# Mutations in a nanobody against QueH

The target was the epoxyqueuosine reductase QueH from Clostridia.

Target sequence: MNEEYKGQKWLLHQCCGPCSMWPLDTLLHAGVDVTLLFFNPNIHPNMEWRRRMENASKAAAYYEIPLIVNPLCVPSAWRERANDGAGRCRFCYRVRLEHLAKVAHRLGIKYVSTTLLVSPWQNRDVLIEEGRRACEPYSIEFVPCDWRNGYRRGQQMAKEIGLYRQKYCGCILSLEASDFYEKIAREHDTLVLQDTLTRCDRSRLVSDGVFDEAVV

Starting nanobody, numbered sequentially along the chain: QVQLVESGGGLVQAGGSLRLSCAASGFTISKYSMAWFRRAPGKEREFVAAIHWKSSLTFYTDSVKGRFTISRDHAKNTVSLQMNSLRPEDTAVYYCAALGLSIITSEEEFYDYWGQGTRVTVSA

Predicted structure:
Amino acid sequence: MNEEYKGQKWLLHQCCGPCSMWPLDTLLHAGVDVTLLFFNPNIHPNMEWRRRMENASKAAAYYEIPLIVNPLCVPSAWRERANDGAGRCRFCYRVRLEHLAKVAHRLGIKYVSTTLLVSPWQNRDVLIEEGRRACEPYSIEFVPCDWRNGYRRGQQMAKEIGLYRQKYCGCILSLEASDFYEKIAREHDTLVLQDTLTRCDRSRLVSDGVFDEAVV
Amino acid sequence: QVQLVESGGGLVQAGGSLRLSCAASGFTISKYSMAWFRRAPGKEREFVAAIHWKSSLTFYTDSVKGRFTISRDHAKNTVSLQMNSLRPEDTAVYYCAALGLSIITSEEEFYDYWGQGTRVTVSA
């Protein structure tokens, strides 16, 4: 880990609890002052969003760091892109990374990254491109961390603290296409979540379908 | 029994200052993110400011940035809101709230505990 980041403030986009374990462990051992942002309007249905948010908060609590939450869940925006192919993944990265940069700017934070960079299945080149593009207007550095070598270690850490390990990327289209669709639907029917998380449902959708600025 | 009690509200002229206080009992604020919300007459309750339980991280709604300061006092188990350069549109009932997760958020639905509120009136 680069010594120049010791003591520096970072805003880290958190895609899920398990995917954040290795990035967080790495950054904290390097002495980085980390704040997490959970903004994942791509996670559907609402019950899966709530499930993943609860587990993201467990990871944040484990490391005793702050977690900023924007509770948008917008399946309609992803359904509109059913035929976009690879463009849908770019849209998904762009929406989240643009919001990350805006929040970092409002907080006066000059370094950002995303836990998506831990995954060997994500398109790293597109992630870096979209991250740098999002940060350019604000003179914020998108740090292209390569955490892929710790992916398996991070999943093991997540298992050890009892985090939920997801079965699909998150969007309604990927759920409907997955081999696990019926199993996940039954799990959602029986899932009981904390009262605090049940308050973060569909009522957050904006009437014009746009991803509003999180309150900072 | 968990309880949050606000104090320090009152009538003040525009341009003036007030300091609100929220005393917590039944729990220690050292493990809770604390927030202030407000409800103006005829309006929905809105976020004002929040402070994370461990870090120095604070958040403010745009209309109060630079004028309001949230702070906490672990020894007194209180959270405060210093309100400067008050405007008539700051007139509202102000509520203290607490959240026991690592979360810090403007979304009132996340907060577990609420005070009864203290009225602030800012005259022209």

All structures and outcomes here were predicted by computation, and none was confirmed by experiment.

## Glutamate in place of Phe59

The first mutant carried glutamate in place of Phe59, in the binder's CDR2 loop, and computed binding went down. The phenyl ring had rested against the target's Ile68, Leu107 and Val216, whereas the mutant could not be placed reliably. A charge was probably ill suited to this nonpolar patch. The starting sequence remained the working design.

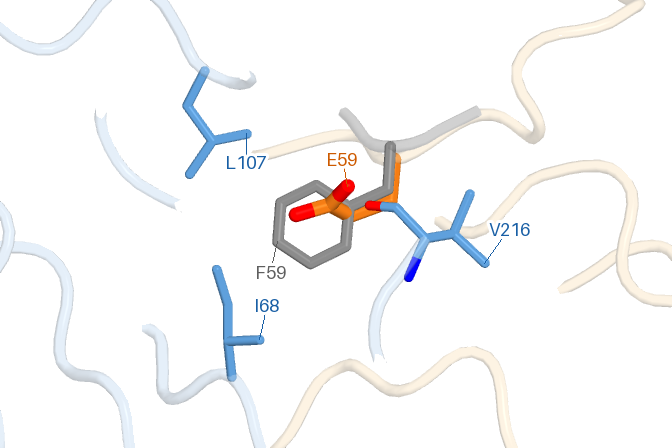
Glutamate (orange, the new side chain) in place of Phe59 (gray, the old), with target residues Ile68, Leu107 and Val216 in blue. Each close-up shows one of several predicted models, with close polar atoms joined by dashes; the discussion ignores those that don't recur across predictions.

## Isoleucine in place of Phe59, glutamine in place of Tyr111

Isoleucine at 59, combined with glutamine at 111 in CDR3, was expected to hurt greatly. Tyr111 had made a backbone hydrogen bond to the target's Arg199. No dependable complex emerged, so the loss could not be assigned to either mutation, and both were dropped.

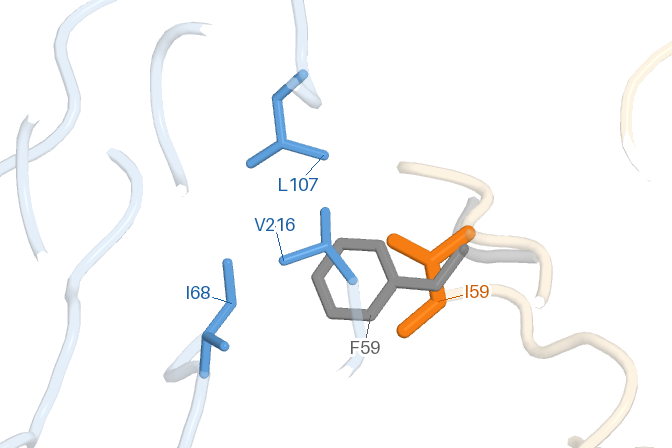
Isoleucine in place of Phe59, overlaid on the earlier pose beside target Ile68, Leu107 and Val216.

## Valine in place of Ile103, tyrosine in place of Glu109

These two CDR3 mutations left computed binding about level and were not kept. Ile103 had touched the target's Met53, Ser57 and Val69; the shorter valine reached only Val69. Salt bridges to target Arg204 disappeared from both position 109 and the binder's Glu107. Tyr109, however, lay against target Arg199 and made a backbone hydrogen bond to it, perhaps offsetting the losses.

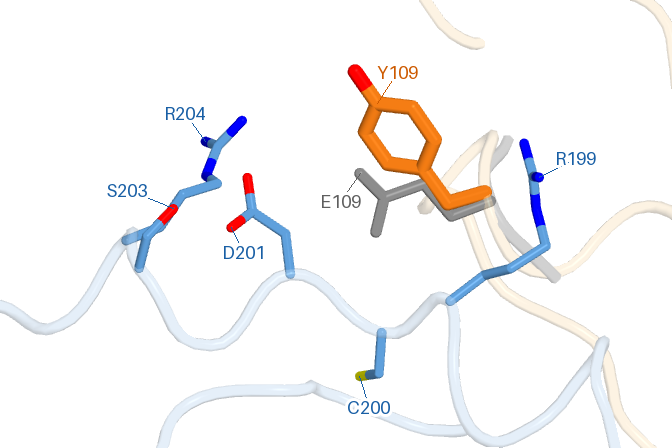
Tyrosine in place of Glu109, near target Arg199 and Arg204.

## Tryptophan in place of His52

With tryptophan in place of His52 in CDR2, computed binding went up. Histidine had met only Pro66 in a target loop, while the indole covered Ile65 as well. The broader ring apparently outweighed two losses: the contact of binder Ser55 with Pro66, and the salt bridge from binder Glu107 to target Arg204. Trp52 entered the working design.

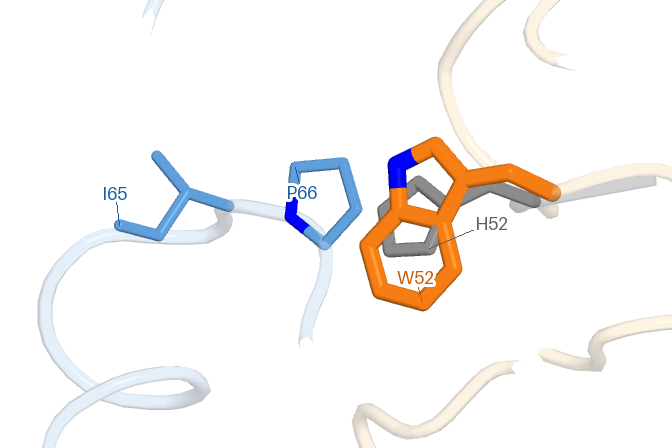
Tryptophan in place of His52, with target Ile65 and Pro66.

## Isoleucine in place of Thr105, serine in place of Glu107

This CDR3 pair was expected to help, and both mutations were carried forward. Thr105 had hydrogen-bonded to the backbone of target Val69; isoleucine instead lay against Val69 and Pro71. Serine only grazed that proline, which Glu107 had contacted. Nearby, binder Ile103 traded target Ser57 for Leu67, and binder Ser102 lost its contact with target Ala60 and its hydrogen bond to Ile65. Nonpolar packing at 105 may have supplied the gain, but neither mutation was tested alone.

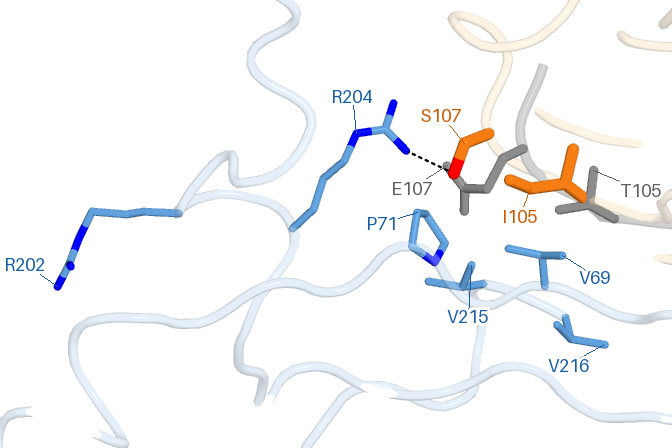
Isoleucine in place of Thr105 and serine in place of Glu107, with target Val69, Pro71 and Arg204.

## Leucine in place of Glu109

Leucine at CDR3 position 109 sent computed binding sharply down. In the working design, glutamate had formed a salt bridge with target Arg204 and a backbone hydrogen bond to Arg199. Leucine exchanged both for contact with target Thr196, while binder Phe110 picked up target Met53. The earlier tyrosine mutant had tolerated losing the salt bridge while holding Arg199, which suggested that losing both polar links was the problem. Glu109 stayed.

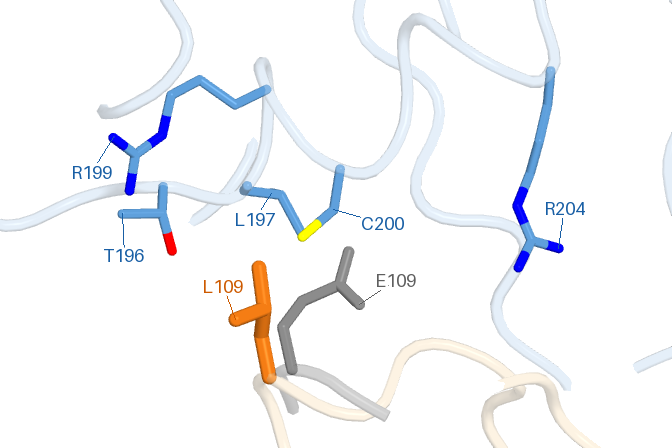
Leucine in place of Glu109, with target Thr196, Arg199 and Arg204.

## Asparagine in place of Ile104

Asparagine at 104, within CDR3, was expected to hurt severely. The isoleucine's backbone had paired with that of Leu67 and Val69 in a target strand, while its side chain rested on the intervening Ile68. The mutant had no convincing binding geometry and was discarded. Isoleucine, being nonpolar and β-branched, plausibly supported this strand pairing better than asparagine could.

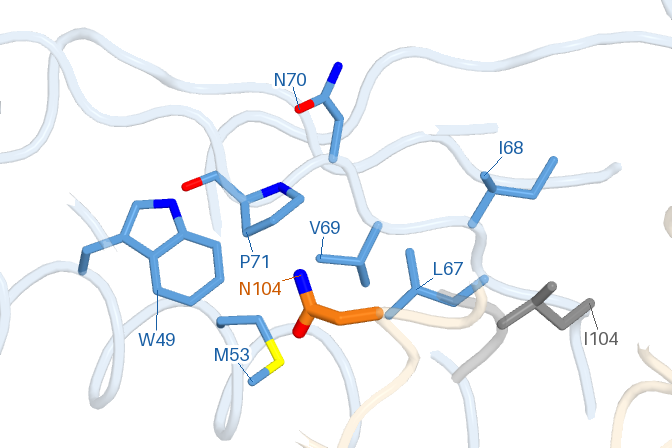
Asparagine in place of Ile104, superimposed on the earlier pose with target Leu67, Ile68 and Val69.

## Tyrosine in place of Trp52

Computed binding went down with tyrosine at this CDR2 position. The phenol kept contact with target Pro66 but hydrogen-bonded to the backbone of Ile65 instead of packing against that residue, and binder Ile103 lost target Met53. The hydrogen bond seemed a poor exchange for the indole's wider surface, and Trp52 remained.

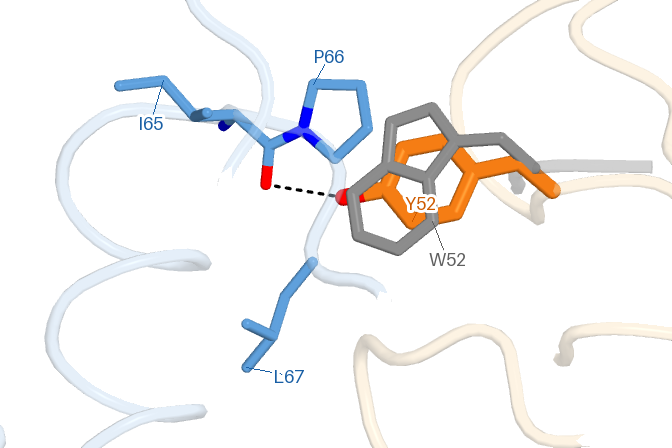
Tyrosine in place of Trp52, with target Ile65, Pro66 and Leu67.

## Leucine in place of Trp52

Leucine at the same position was expected to hurt badly and was not adopted. Where tryptophan had spanned the target's Ile65 and Pro66, the mutant gave no trustworthy arrangement. Nonpolar character alone appeared insufficient, possibly because a flat aromatic face stacks particularly well on proline.

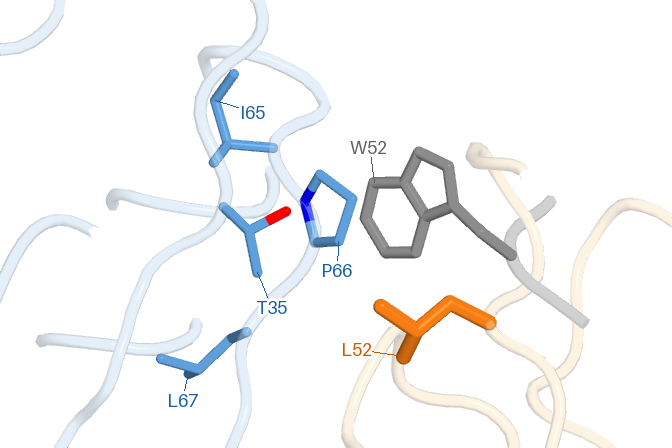
Leucine in place of Trp52, with target Thr35, Ile65, Pro66 and Leu67.

## Leucine in place of Ile105, tyrosine in place of Phe110

With these two CDR3 mutations, computed binding went far down. Ile105 had contacted the target's Val69 and Pro71, and Phe110 its Trp49 and Pro71. Altered branching or the added hydroxyl might have disturbed the fit around that shared proline, but the predicted complex was too uncertain to tell. Neither was kept.

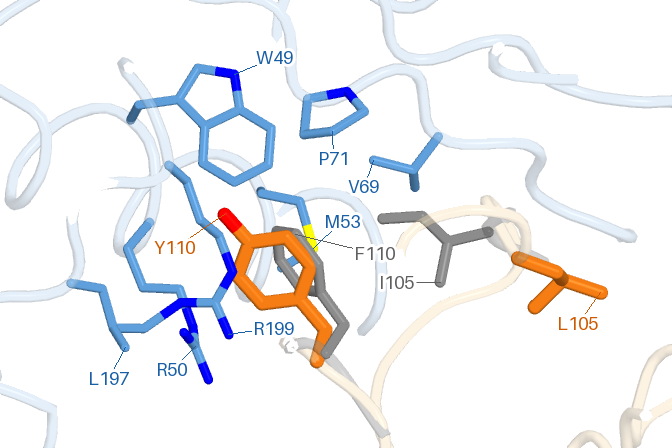
Leucine in place of Ile105 and tyrosine in place of Phe110, overlaid on the earlier pose with target Trp49, Val69 and Pro71.

## Arginine in place of Ile104 and Ser106

Two arginines in CDR3 were expected to hurt greatly and were set aside. Ser106 had only brushed the target's last three residues, whereas Ile104 had paired with its strand. The mutant could not be positioned with confidence. Given the asparagine result, losing Ile104 was a plausible cause, although Arg106 could have contributed.

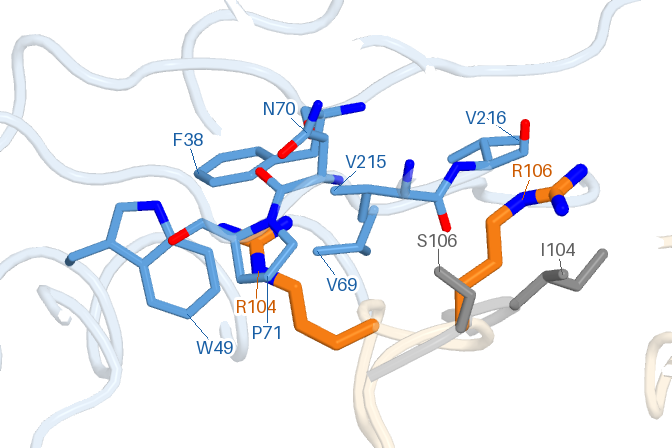
Arginines in place of Ile104 and Ser106, superimposed on the earlier pose with target Val69, Pro71, Val215 and Val216.

## Valine in place of Ile104, glycine in place of Ser106

Smaller residues at the same two sites drove computed binding steeply down. Valine preserved both backbone hydrogen bonds but lost target Ile68, glycine lightly touched target Phe211, and the binder shifted. Backbone pairing alone therefore seemed inadequate, though glycine's flexibility may have mattered too. The working design was unchanged.

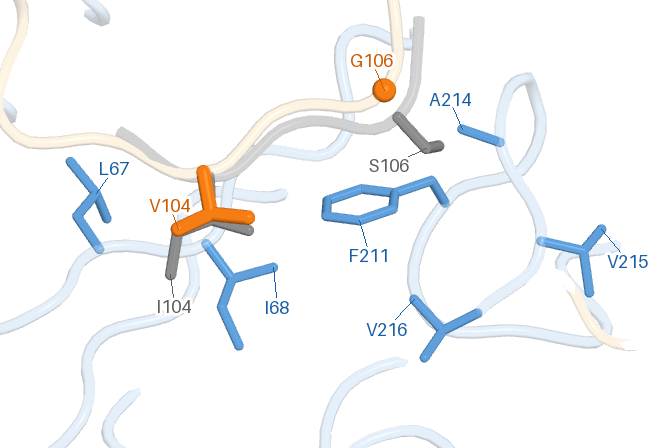
Valine in place of Ile104 and glycine in place of Ser106, with target Leu67, Ile68 and Phe211.

## Glycine in place of Trp52, tryptophan in place of Phe110

This mutant, altered in both CDR2 and CDR3, was expected to hurt binding heavily and was dropped. Glycine made no lasting contact where the indole had covered target Ile65 and Pro66. Trp110 kept target Trp49 and exchanged Pro71 for Met53 and Thr196, while binder Ile103 lost Met53. Removing the ring at 52 probably contributed, but the effect of Trp110 was not isolated.

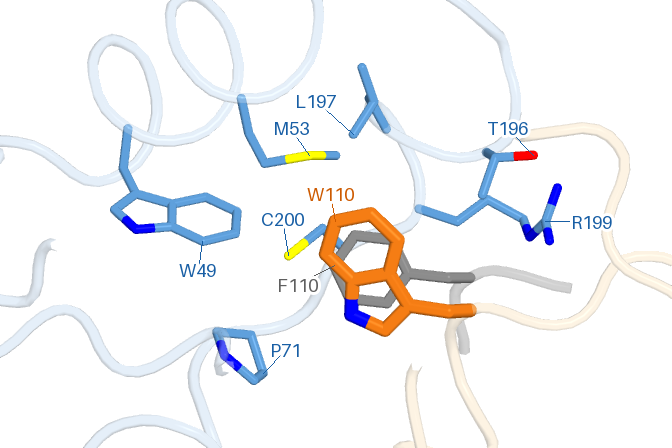
Tryptophan in place of Phe110, with target Trp49, Met53, Pro71 and Thr196.

## Valine in place of Phe59 and Ile105

With valine at 59 in CDR2 and at 105 in CDR3, computed binding went up, and both joined the working design. Val59 retained target Val216 but gave up Ile68 and Leu107; Val105 still met target Val69 and Pro71. Elsewhere, the binder's Leu101 and Phe110 gained the target's Gln194 and Leu197, respectively. The contacts at the mutated sites did not explain the gain, though smaller side chains may have let CDR3 settle differently.

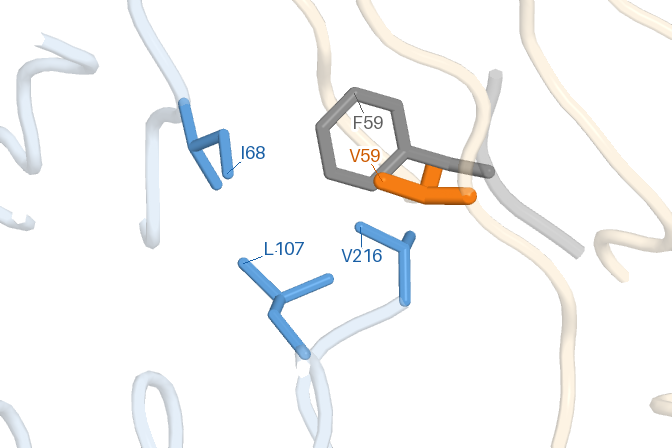
Valine in place of Phe59, with target Ile68, Leu107 and Val216.

## Aspartate in place of Leu99, tryptophan in place of Tyr111

These CDR3 mutations took computed binding far down and were not retained. Leu99 had rested on target Thr196, which aspartate scarcely reached. Trp111 only skimmed target Arg199, without tyrosine's backbone hydrogen bond. Either loss could have been responsible.

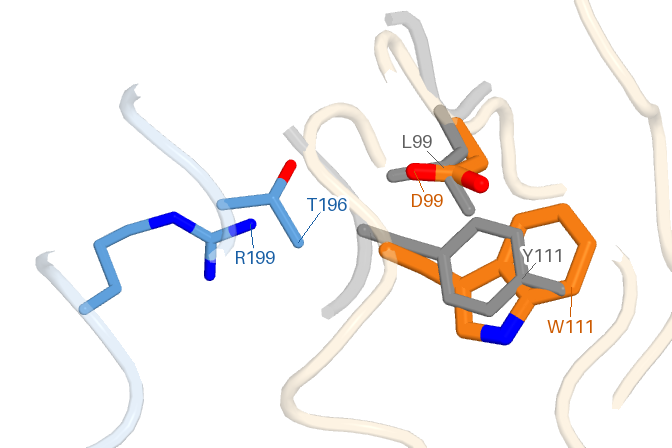
Aspartate in place of Leu99 and tryptophan in place of Tyr111, with target Thr196 and Arg199.

## The resulting design

The best design carried Trp52, Val59, Val105 and Ser107. Its predicted binding was far better than that of the starting nanobody, and its interface was modelled with confidence.

Final sequence: QVQLVESGGGLVQAGGSLRLSCAASGFTISKYSMAWFRRAPGKEREFVAAIWWKSSLTVYTDSVKGRFTISRDHAKNTVSLQMNSLRPEDTAVYYCAALGLSIIVSSEEFYDYWGQGTRVTVSA

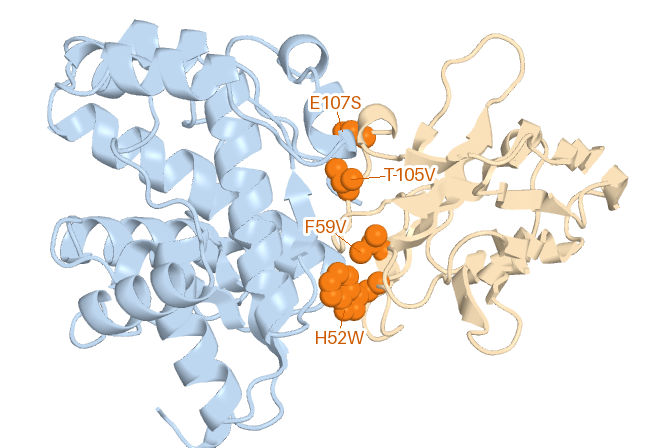
The whole final complex, with the target pale blue, the binder pale orange and the side chains that differ from the start as orange spheres.

The predictions favored a CDR3 paired with the target's Leu67–Val69 strand through isoleucine at 104. Nonpolar binder side chains surrounded this pairing: Ile103 on target Met53, Leu67 and Val69, a β-branched valine or isoleucine at 105 on Val69 and Pro71, and Phe110 on Trp49, Pro71 and Leu197. The binder's Leu99, Leu101, Tyr111 and Asp112 engaged the target from Gln194 to Arg199.

In CDR2, the predictions favored a broad aromatic ring at 52 over the target's Glu64–Pro66 loop, and valine at 59, at least alongside Val105. Salt bridges joined binder Lys54 to target Glu64 and framework Asp62 to target Arg106, although neither was probed by mutation.

The changes to avoid were smaller residues at 52, glutamate at 59, asparagine at 104 and leucine at 109. All other replacements of Ile104, and all those of Leu99, Phe110 or Tyr111, also lowered computed binding, but they came in pairs, so their individual costs remained uncertain.